# Editing a helical minibinder against a Caenispirillum response regulator receiver protein

The surface this binder covers on its target, a response regulator receiver protein from Caenispirillum, is mostly the exposed face of one helix, where hydrophobic side chains alternate with small polar ones. A strand runs along one side and a proline-containing loop along the other. The binder has 63 residues, with three helices and an N-terminal loop.

Target sequence: MPSAAPSFPGLRVLLAEDNWSIALTMSTMLEDWGCTVVSVAADCASAEDLAATADADCAVLDIELLDGLCYSAAERAAARGMAVIFTSGYDTPPDLPPALRDTPWLVKPVAPAHLQRALQSLLETRNA

Starting binder: QLNLEGEEKKILVETFPEDMKMLKKYFNKMVGEDDDGEWTDEDEELYEKAEKRMKDAAEELKQ

Co-folded model of the target and the binder:
Amino acid sequence: MPSAAPSFPGLRVLLAEDNWSIALTMSTMLEDWGCTVVSVAADCASAEDLAATADADCAVLDIELLDGLCYSAAERAAARGMAVIFTSGYDTPPDLPPALRDTPWLVKPVAPAHLQRALQSLLETRNA
Amino acid sequence: QLNLEGEEKKILVETFPEDMKMLKKYFNKMVGEDDDGEWTDEDEELYEKAEKRMKDAAEELKQ
């Protein structure tokens, strides 16, 4: 039943997730909602590079990647005007930089409805 | 290393519908929306095989 209008038509998303199957599943879910997943990073170094170069409207970033905590990717994405959402297994962000204190934080496991709500909130902020 | 363009990703998912179902089952278990309850050793083996088949096919699509 694919005829319904997409929730996020044309929203360009940078995704950081180090589990291949979760990254594929999340990518297909985002695309089903109308997003374009412009790139997927599996480690912090790749996420930082893509945050500096990708043409994305927002970044959905797993904070815990293969090579550590990925705060600098979030800072780079925000500096370029991307809206940032973190996902993490931690209830409390370890060593959260002050510049990121207002960043939406979704505790894993992240239900699809929670991610949709976070994306909708970002769109409202972006358009306001 | 999920480095597929959107069309290649669509082809991959449509080519392996049962494997994709297994990946979605794993995802749903992780997020707590699981309706079956248990993740068995058999589920883990099926998941690992599905992931491997799809990763191998994804590498061929990147040609």
């Amino acid at each position: 039943m694919p005829s319904a209008a997409p929730s996020f038509p044309g929203l360009r998303v940078l995704l950081a997730e180090d589990n291949w199957s979760i990254a594929l599943t999340m990518s297909t879910m985002l695309e089903d909602w109308g997003c374009t997943v412009v790139s997927v990073a599996a480690d912090c170094a790749s996420a930082e590079d893509l945050a500096a170069t990708a043409d994305a409207d927002c970044a959905v970033l797993d904070i815990e990647l293969l090579d550590g905590l990925c705060y600098s990717a979030a800072e780079r994405a925000a500096a370029r005007g991307m809206a940032v959402i973190f996902t993490s297994g931690y209830d409390t962000p370890p060593d959260l930089p002050p510049a990121l204190r207002d960043t939406p934080w979704l505790v894993k496991p992240v239900a699809p409805a929670h991610l949709q709500r976070a994306l909708q909130s970002l769109l409202e902020t972006r358009n306001a | 290393q999920l480095n597929l363009e959107g069309e290649e990703k669509k082809i991959l998912v449509e080519t392996f519908p049962e494997d994709m179902k297994m990946l979605k089952k794993y995802f749903n278990k992780m997020v707590g929306e699981d309706d079956d309850g248990e993740w068995t050793d058999e589920d883990e083996e099926l998941y690992e095989k599905a992931e491997k088949r799809m990763k191998d096919a994804a590498e061929e699509l990147k040609q």

All structures and changes in binding here come from computation, not experiment.

At the start, binder Leu2, Leu12, Glu51, Met54 and Lys55 surround target Trp20. Binder Tyr47 hydrogen-bonds to target Ser21, binder Lys9 pairs with target Glu31, and binder Phe27 lies across target Ile22, Thr25, Met26 and Met29. Each candidate is made from, and compared with, the parent sequence, meaning the best binder so far.

## 1. Leu12Trp/Met54Leu

With Leu12Trp/Met54Leu, the binder is far less likely to bind, by the model. Both original side chains touch target Trp20, and the methionine also reaches target Leu24. The candidate cannot be placed reliably, so there are no new contacts to read. A bulky ring and a branched side chain may fit poorly around the target's tryptophan.

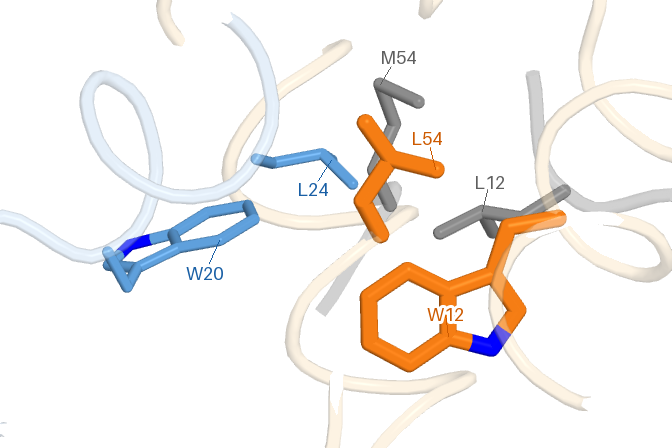
Leu12Trp and Met54Leu beside target Trp20 and Leu24, with old side chains gray, new ones orange and target residues blue. Throughout, dashed lines are the polar contacts of just the one model drawn; the text follows the consensus of the predictions, so the two can differ.

## 2. Lys9Arg/Asn28Phe

Lys9Arg/Asn28Phe makes binding more likely in the model, and both edits enter the parent sequence. On helix 1, the arginine keeps the salt bridge to target Glu31 and adds a hydrogen bond to the backbone of target Val37, as its broad guanidinium group allows. On helix 2, the phenylalanine rests on target Pro112, where the asparagine had no lasting partner. Aromatic rings sit well on proline, so either edit could account for the gain.

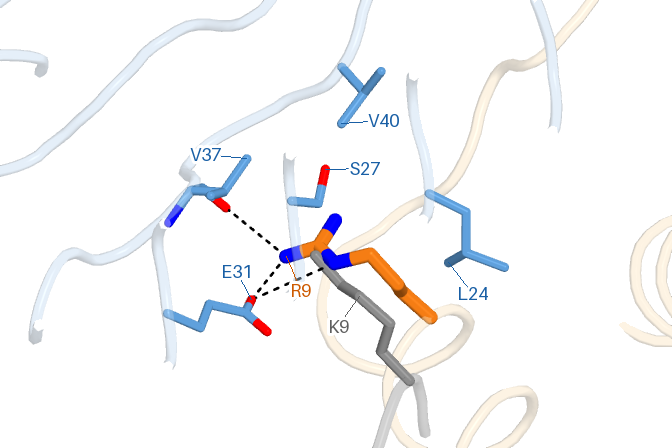
Lys9Arg with target Leu24, Ser27, Glu31, Val37 and Val40.

## 3. Leu23Arg/Met30Gln

The model finds Leu23Arg/Met30Gln much less likely to bind. In the parent sequence, binder Leu23 covers target Ser21, and binder Met30 lies against target Ile22 and Pro109. No dependable arrangement emerges for the candidate. Probably this face of helix 2 cannot afford to bury one or both of the new polar groups.

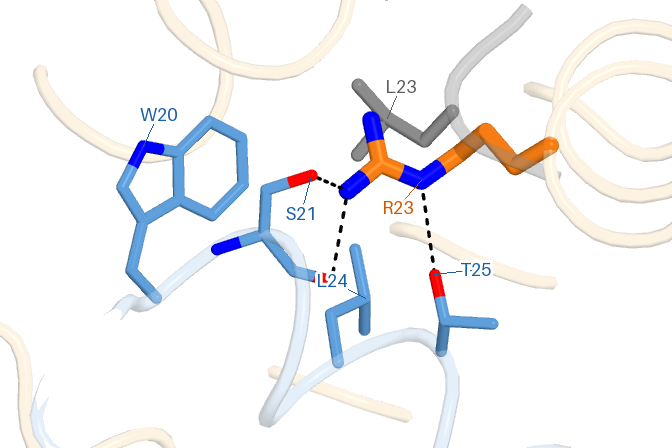
Leu23Arg with target Trp20, Ser21, Leu24 and Thr25.

## 4. Phe27Trp/Val31Ile

Phe27Trp/Val31Ile lowers the predicted likelihood of binding. The tryptophan keeps the phenylalanine's contacts with target Thr25, Met26, Met29 and Pro112 and adds Ile22. The isoleucine keeps target Pro109 and Ala111 and adds Pro112. These contacts do not explain the decline, though enlarging two neighbouring side chains may crowd the site.

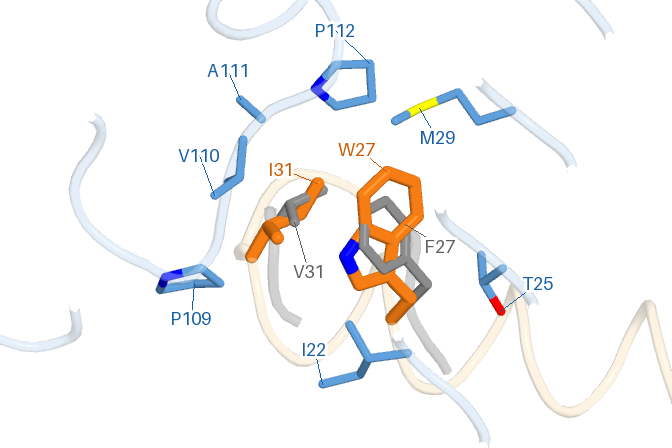
Phe27Trp and Val31Ile with target Ile22, Thr25, Met29 and Pro109 through Pro112.

## 5. Arg9Glu/Phe28Leu

The Arg9Glu/Phe28Leu candidate is less likely to bind, by the model. The glutamate gives up the hydrogen bond to target Val37 and puts a negative charge beside target Glu31, where there had been a salt bridge. The leucine no longer holds on to target Pro112. Charge repulsion and lost packing are both plausible causes.

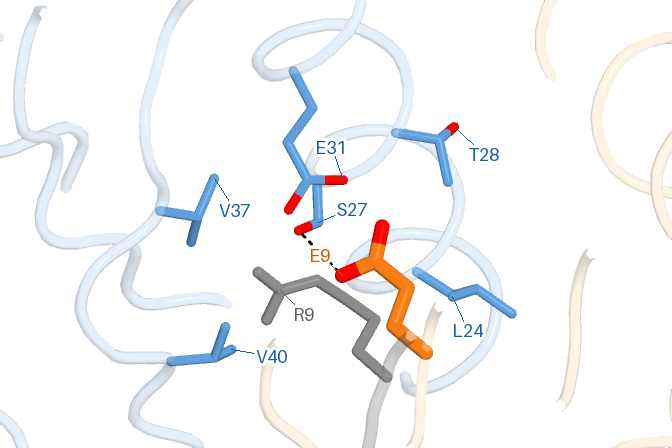
Arg9Glu among target Leu24, Ser27, Thr28, Glu31 and Val37.

## 6. Arg9Trp/Lys24Ala

After Arg9Trp/Lys24Ala, binding is predicted to be less likely. The tryptophan still donates a hydrogen bond to the backbone of target Val37, but it forms no salt bridge with target Glu31 and leaves target Leu24. Binder Lys24 only grazed target Thr25, Thr28 and Asp32, and the alanine grazes just Thr25. Both edits remove positive charge near an acidic part of the target, which may outweigh new contacts in the binder's N-terminal loop.

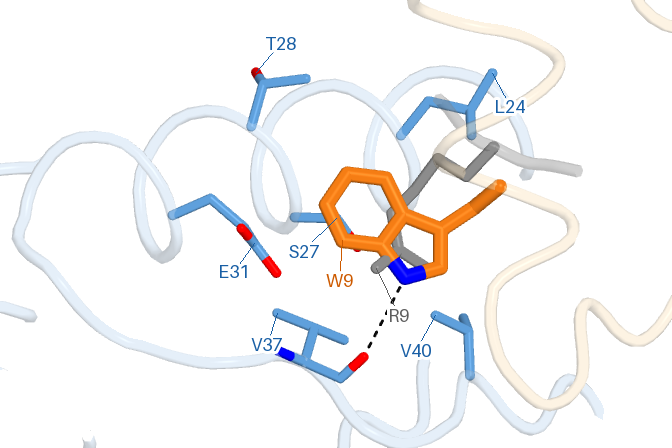
Arg9Trp with target Leu24, Ser27, Thr28, Glu31, Val37 and Val40.

## 7. Gln1Arg/Lys24Gly

Gln1Arg/Lys24Gly comes out of the model less likely to bind. The glutamine brushed target Trp20 and Ala42, while the arginine finds no steady partner. The glycine retains only a faint contact with target Thr25, and binder Leu2 slips off target Ala23. These changes are small, so the cost may lie partly in glycine's tendency to destabilize a helix.

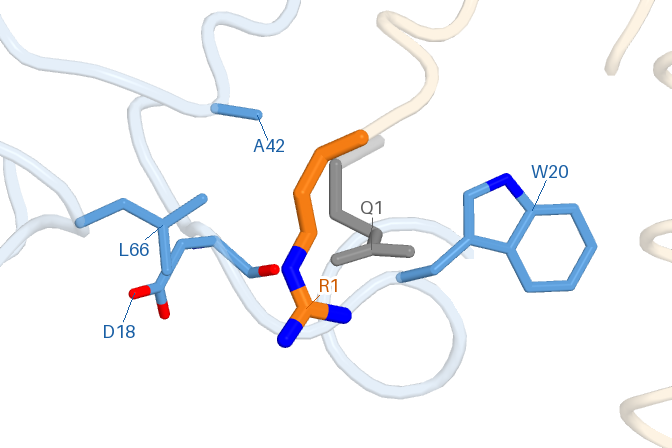
Gln1Arg with target Asp18, Trp20, Ala42 and Leu66.

## 8. Leu4Phe/Phe27Tyr

With Leu4Phe/Phe27Tyr, the model finds the binder more likely to bind, and the pair is carried forward. In the binder's N-terminal loop, Leu4 had no stable contact, whereas the phenylalanine settles onto target Trp20, Ala23, Leu24 and Val40. Binder Leu2 withdraws from the first two of these.

On helix 2, the tyrosine preserves the old ring's packing, adds target Ile22 and hydrogen-bonds to the backbone of target Val110. One edit covers a hydrophobic patch and the other supplies a polar anchor with little added bulk, but their shares cannot be separated here.

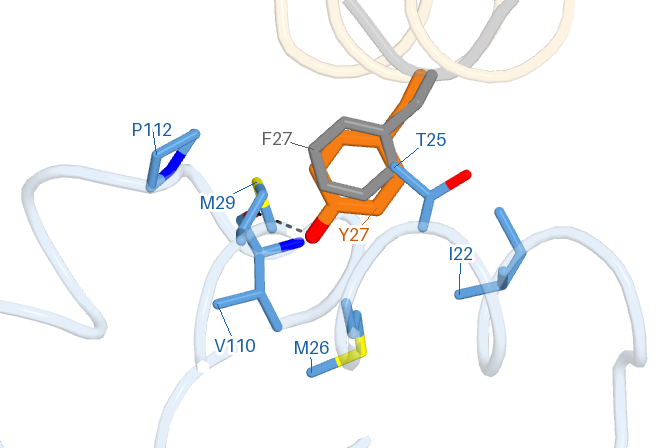
Phe27Tyr with target Ile22, Thr25, Met26, Met29, Val110 and Pro112.

## 9. Glu5Gln/Lys55Thr

Glu5Gln/Lys55Thr sharply reduces the modelled likelihood of binding. The loop glutamate only skimmed target Val38 and Ser39, and the glutamine makes no persistent contact. On helix 3, the lysine lay against target Trp20, which the threonine scarcely reaches. A short, branched residue may both uncover that ring and weaken the helix, although the contacts alone hardly explain so large a drop.

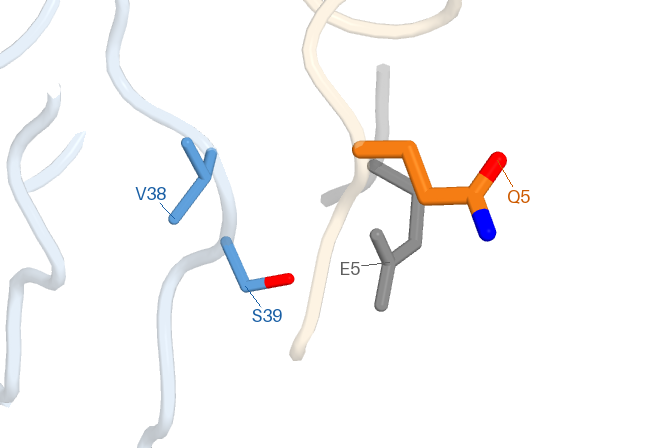
Glu5Gln near target Val38 and Ser39.

## 10. Glu5Thr

Glu5Thr is more likely to bind, by the model, and becomes the parent sequence. Like the glutamate, the threonine only skims target Val38 and Ser39, but its neighbours change. Binder Phe4 forms a backbone-to-backbone hydrogen bond with target Val40, binder Asn3 bonds to target Ser46, and binder Leu2 returns to target Trp20. Threonine favors an extended backbone, so it may help align the loop with the target's strand.

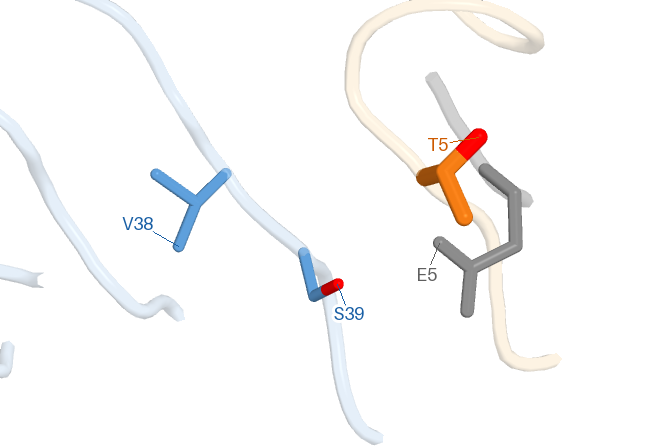
Glu5Thr near target Val38 and Ser39.

## 11. Glu45Lys

Glu45Lys leaves the predicted likelihood of binding about the same, and the parent sequence stays. Neither side chain at this helix 3 position has a steady contact with the target, which probably explains why reversing the charge matters so little.

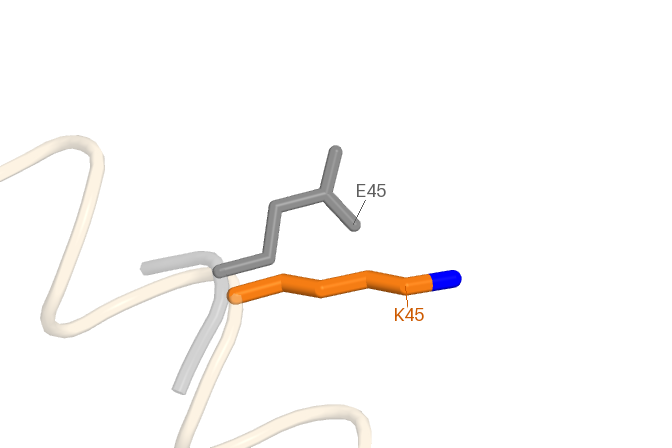
Glu45Lys, with no target residue close enough to be drawn.

## 12. Arg9Gln/Leu12Glu

For Arg9Gln/Leu12Glu, the model makes binding far less likely. In the current parent sequence, binder Arg9 lies along target Leu24, Ser27, Thr28 and Glu31, with its hydrogen bond now going to Thr28, while binder Leu12 touches target Trp20. Neither replacement keeps a stable contact. Helix 1 appears to lose its hold, perhaps partly because a carboxylate is a poor substitute for leucine against a tryptophan.

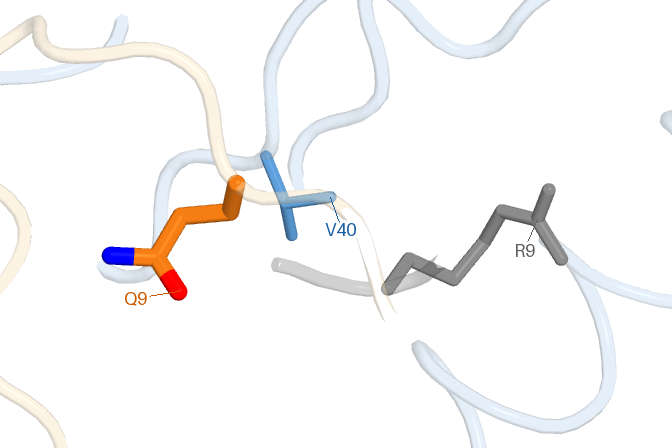
Arg9Gln with target Val40, the old binder laid onto the new pose.

## 13. Phe4Asn

Phe4Asn makes the binder less likely to bind, by the model. The asparagine just brushes target Trp20, giving up the ring's hydrophobic packing and the backbone bond to target Val40. Hydrogen bonds from binder Asn3 to target Ala42 and Ser46, and from binder Arg9 to target Thr28, also disappear. This single edit isolates the value of binder Phe4 and suggests that its ring holds the surrounding loop in place.

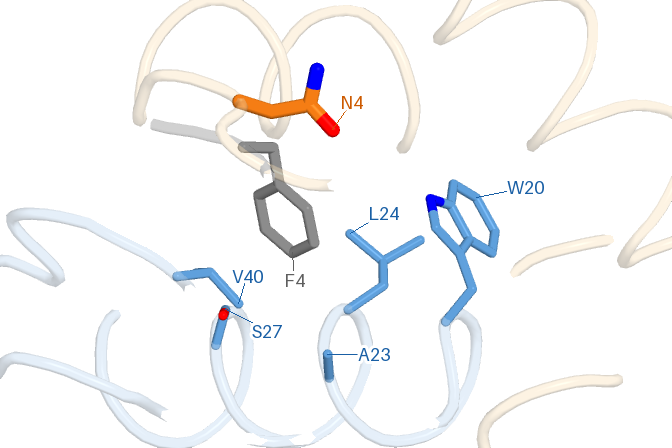
Phe4Asn with target Trp20, Ala23, Leu24, Ser27 and Val40.

## 14. Tyr27Asn/Tyr47Gln

The Tyr27Asn/Tyr47Gln candidate is predicted to be far less likely to bind. The asparagine hydrogen-bonds to target Ser21 and Thr25 but abandons target Met26, Met29, Val110 and Pro112. On helix 3, the glutamine loses the tyrosine's packing and hydrogen bond at target Ser21. The whole binder shifts, and its N-terminal loop loses hydrogen bonds too. New polar contacts apparently cannot make up for the missing rings.

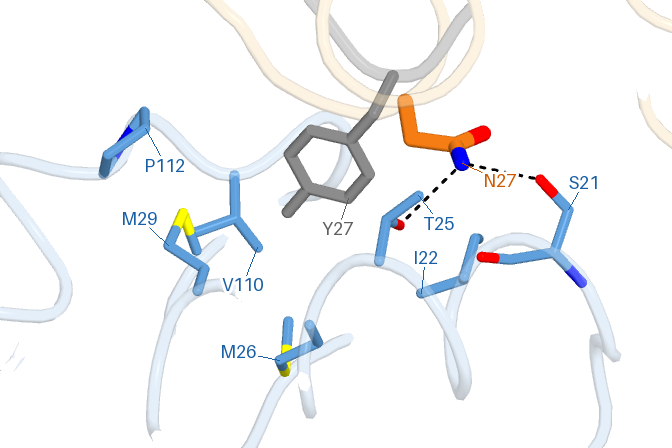
Tyr27Asn with target Ser21, Ile22, Thr25, Met26, Met29, Val110 and Pro112.

## 15. Gln1Pro

With Gln1Pro, the model finds binding about as likely as before, and the edit is not kept. The proline rests on target Ala42 and Asp43, where the glutamine only grazed target Asp18, Ala42 and Leu66. Extra contact at a presumably mobile chain end seems to be worth little.

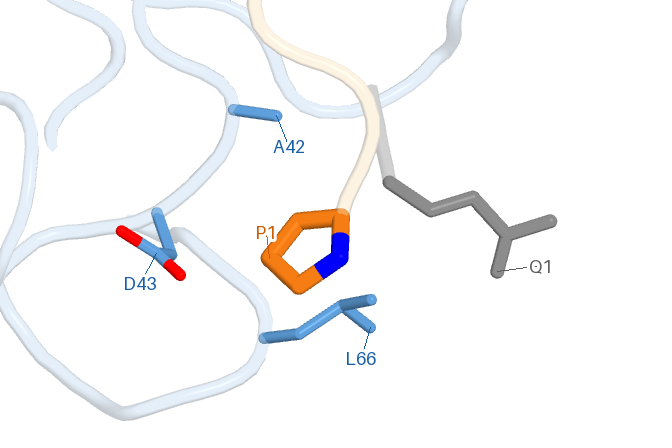
Gln1Pro with target Ala42, Asp43 and Leu66.

## 16. Leu2Tyr/Lys55Tyr

Leu2Tyr/Lys55Tyr reduces the computed likelihood of binding. Both original residues lie against target Trp20. Binder Tyr55 keeps that contact, but binder Tyr2 only glances off target Trp20 and Ala42. Looser packing at position 2 may be responsible, though a poor fit of the ring at position 55 cannot be excluded.

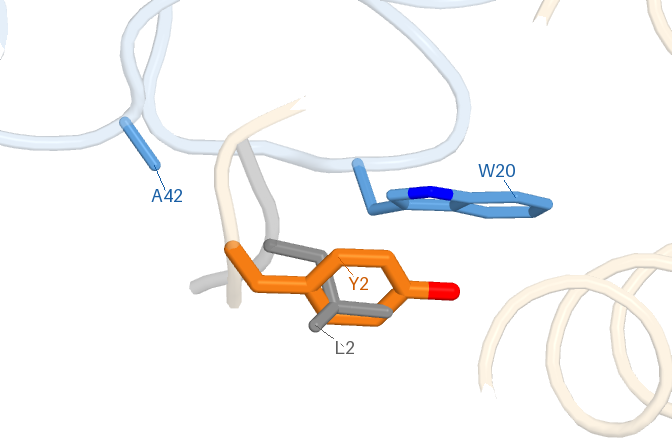
Leu2Tyr beside target Trp20 and Ala42.

## 17. Asn3Tyr/Lys55Ala

Asn3Tyr/Lys55Ala is less likely to bind, according to the model. The tyrosine trades the asparagine's hydrogen bonds to target Ala42 and Ser46 for bonds to the backbone of target Asp18 and Val40, and spreads over target Trp20 and its neighbours. The alanine still touches that tryptophan, but binder Leu2 leaves it. The broader contact does not explain the decline, which could reflect the rearranged loop or the shorter side chain at position 55.

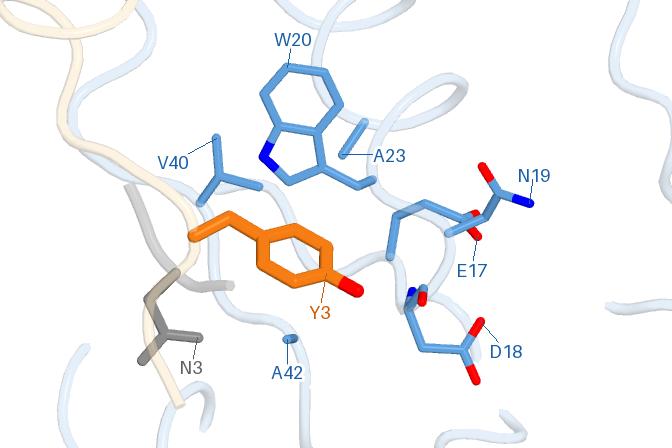
Asn3Tyr with target Asp18, Asn19, Trp20, Ala23, Val40 and Ala42.

## 18. Arg9Tyr/Tyr47Glu

After Arg9Tyr/Tyr47Glu, the binder is much less likely to bind, by the model. The new tyrosine covers the same target residues as the arginine but lacks its charge and its hydrogen bond to target Thr28. The glutamate hardly reaches target Ser21, losing the hydrogen bond there. Both candidates that replace binder Tyr47 fall steeply, which suggests it matters, though neither changes it alone.

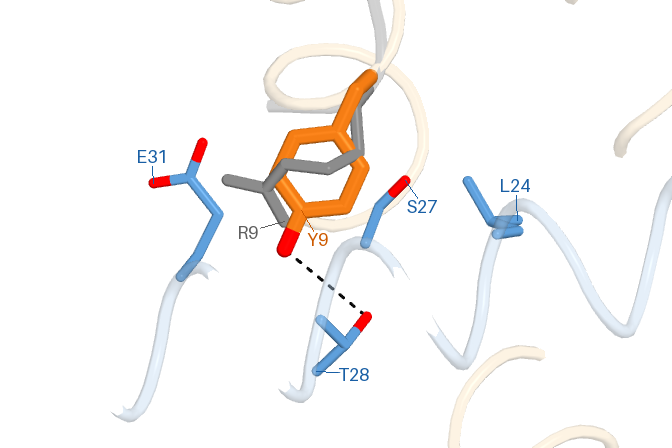
Arg9Tyr with target Leu24, Ser27, Thr28 and Glu31.

## The resulting design and what the target wants

The best design is candidate 10, which carries Leu4Phe/Glu5Thr/Lys9Arg/Phe27Tyr/Asn28Phe. By the model it is far more likely to bind than the starting binder, and its interface is predicted with confidence.

Final binder: QLNFTGEERKILVETFPEDMKMLKKYYFKMVGEDDDGEWTDEDEELYEKAEKRMKDAAEELKQ

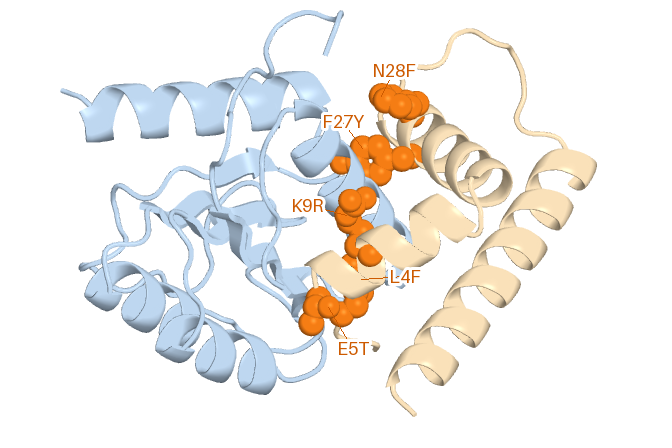
The whole final complex, with the target pale blue, the binder pale orange and the side chains that differ from the start as orange spheres.

The predictions favor a binder that encloses target Trp20 and Leu24 in nonpolar surface. Binder Phe4 has the most direct support, and it is joined by Leu2, Leu12, Met20, Met54, Ala58 and the long side chain of Lys55. Threonine at binder position 5 helps on its own, apparently by letting Asn3 and the Phe4 backbone hydrogen-bond to the target.

The remaining preferences rest on paired edits and are less certain. The predictions favor arginine at binder position 9, near target Thr28 and Glu31, and tyrosines at positions 27 and 47, which combine packing with hydrogen bonds to target Val110 and Ser21 respectively. They also favor binder Phe28 against target Pro112 and hydrophobic side chains at binder positions 23 and 30.

They disfavor charged or small polar replacements for these packing residues, an acid facing target Glu31, glycine within helix 2, and enlarging binder positions 27 and 31 together. A bigger side chain that touches more of this target does not reliably raise the predicted chance of binding.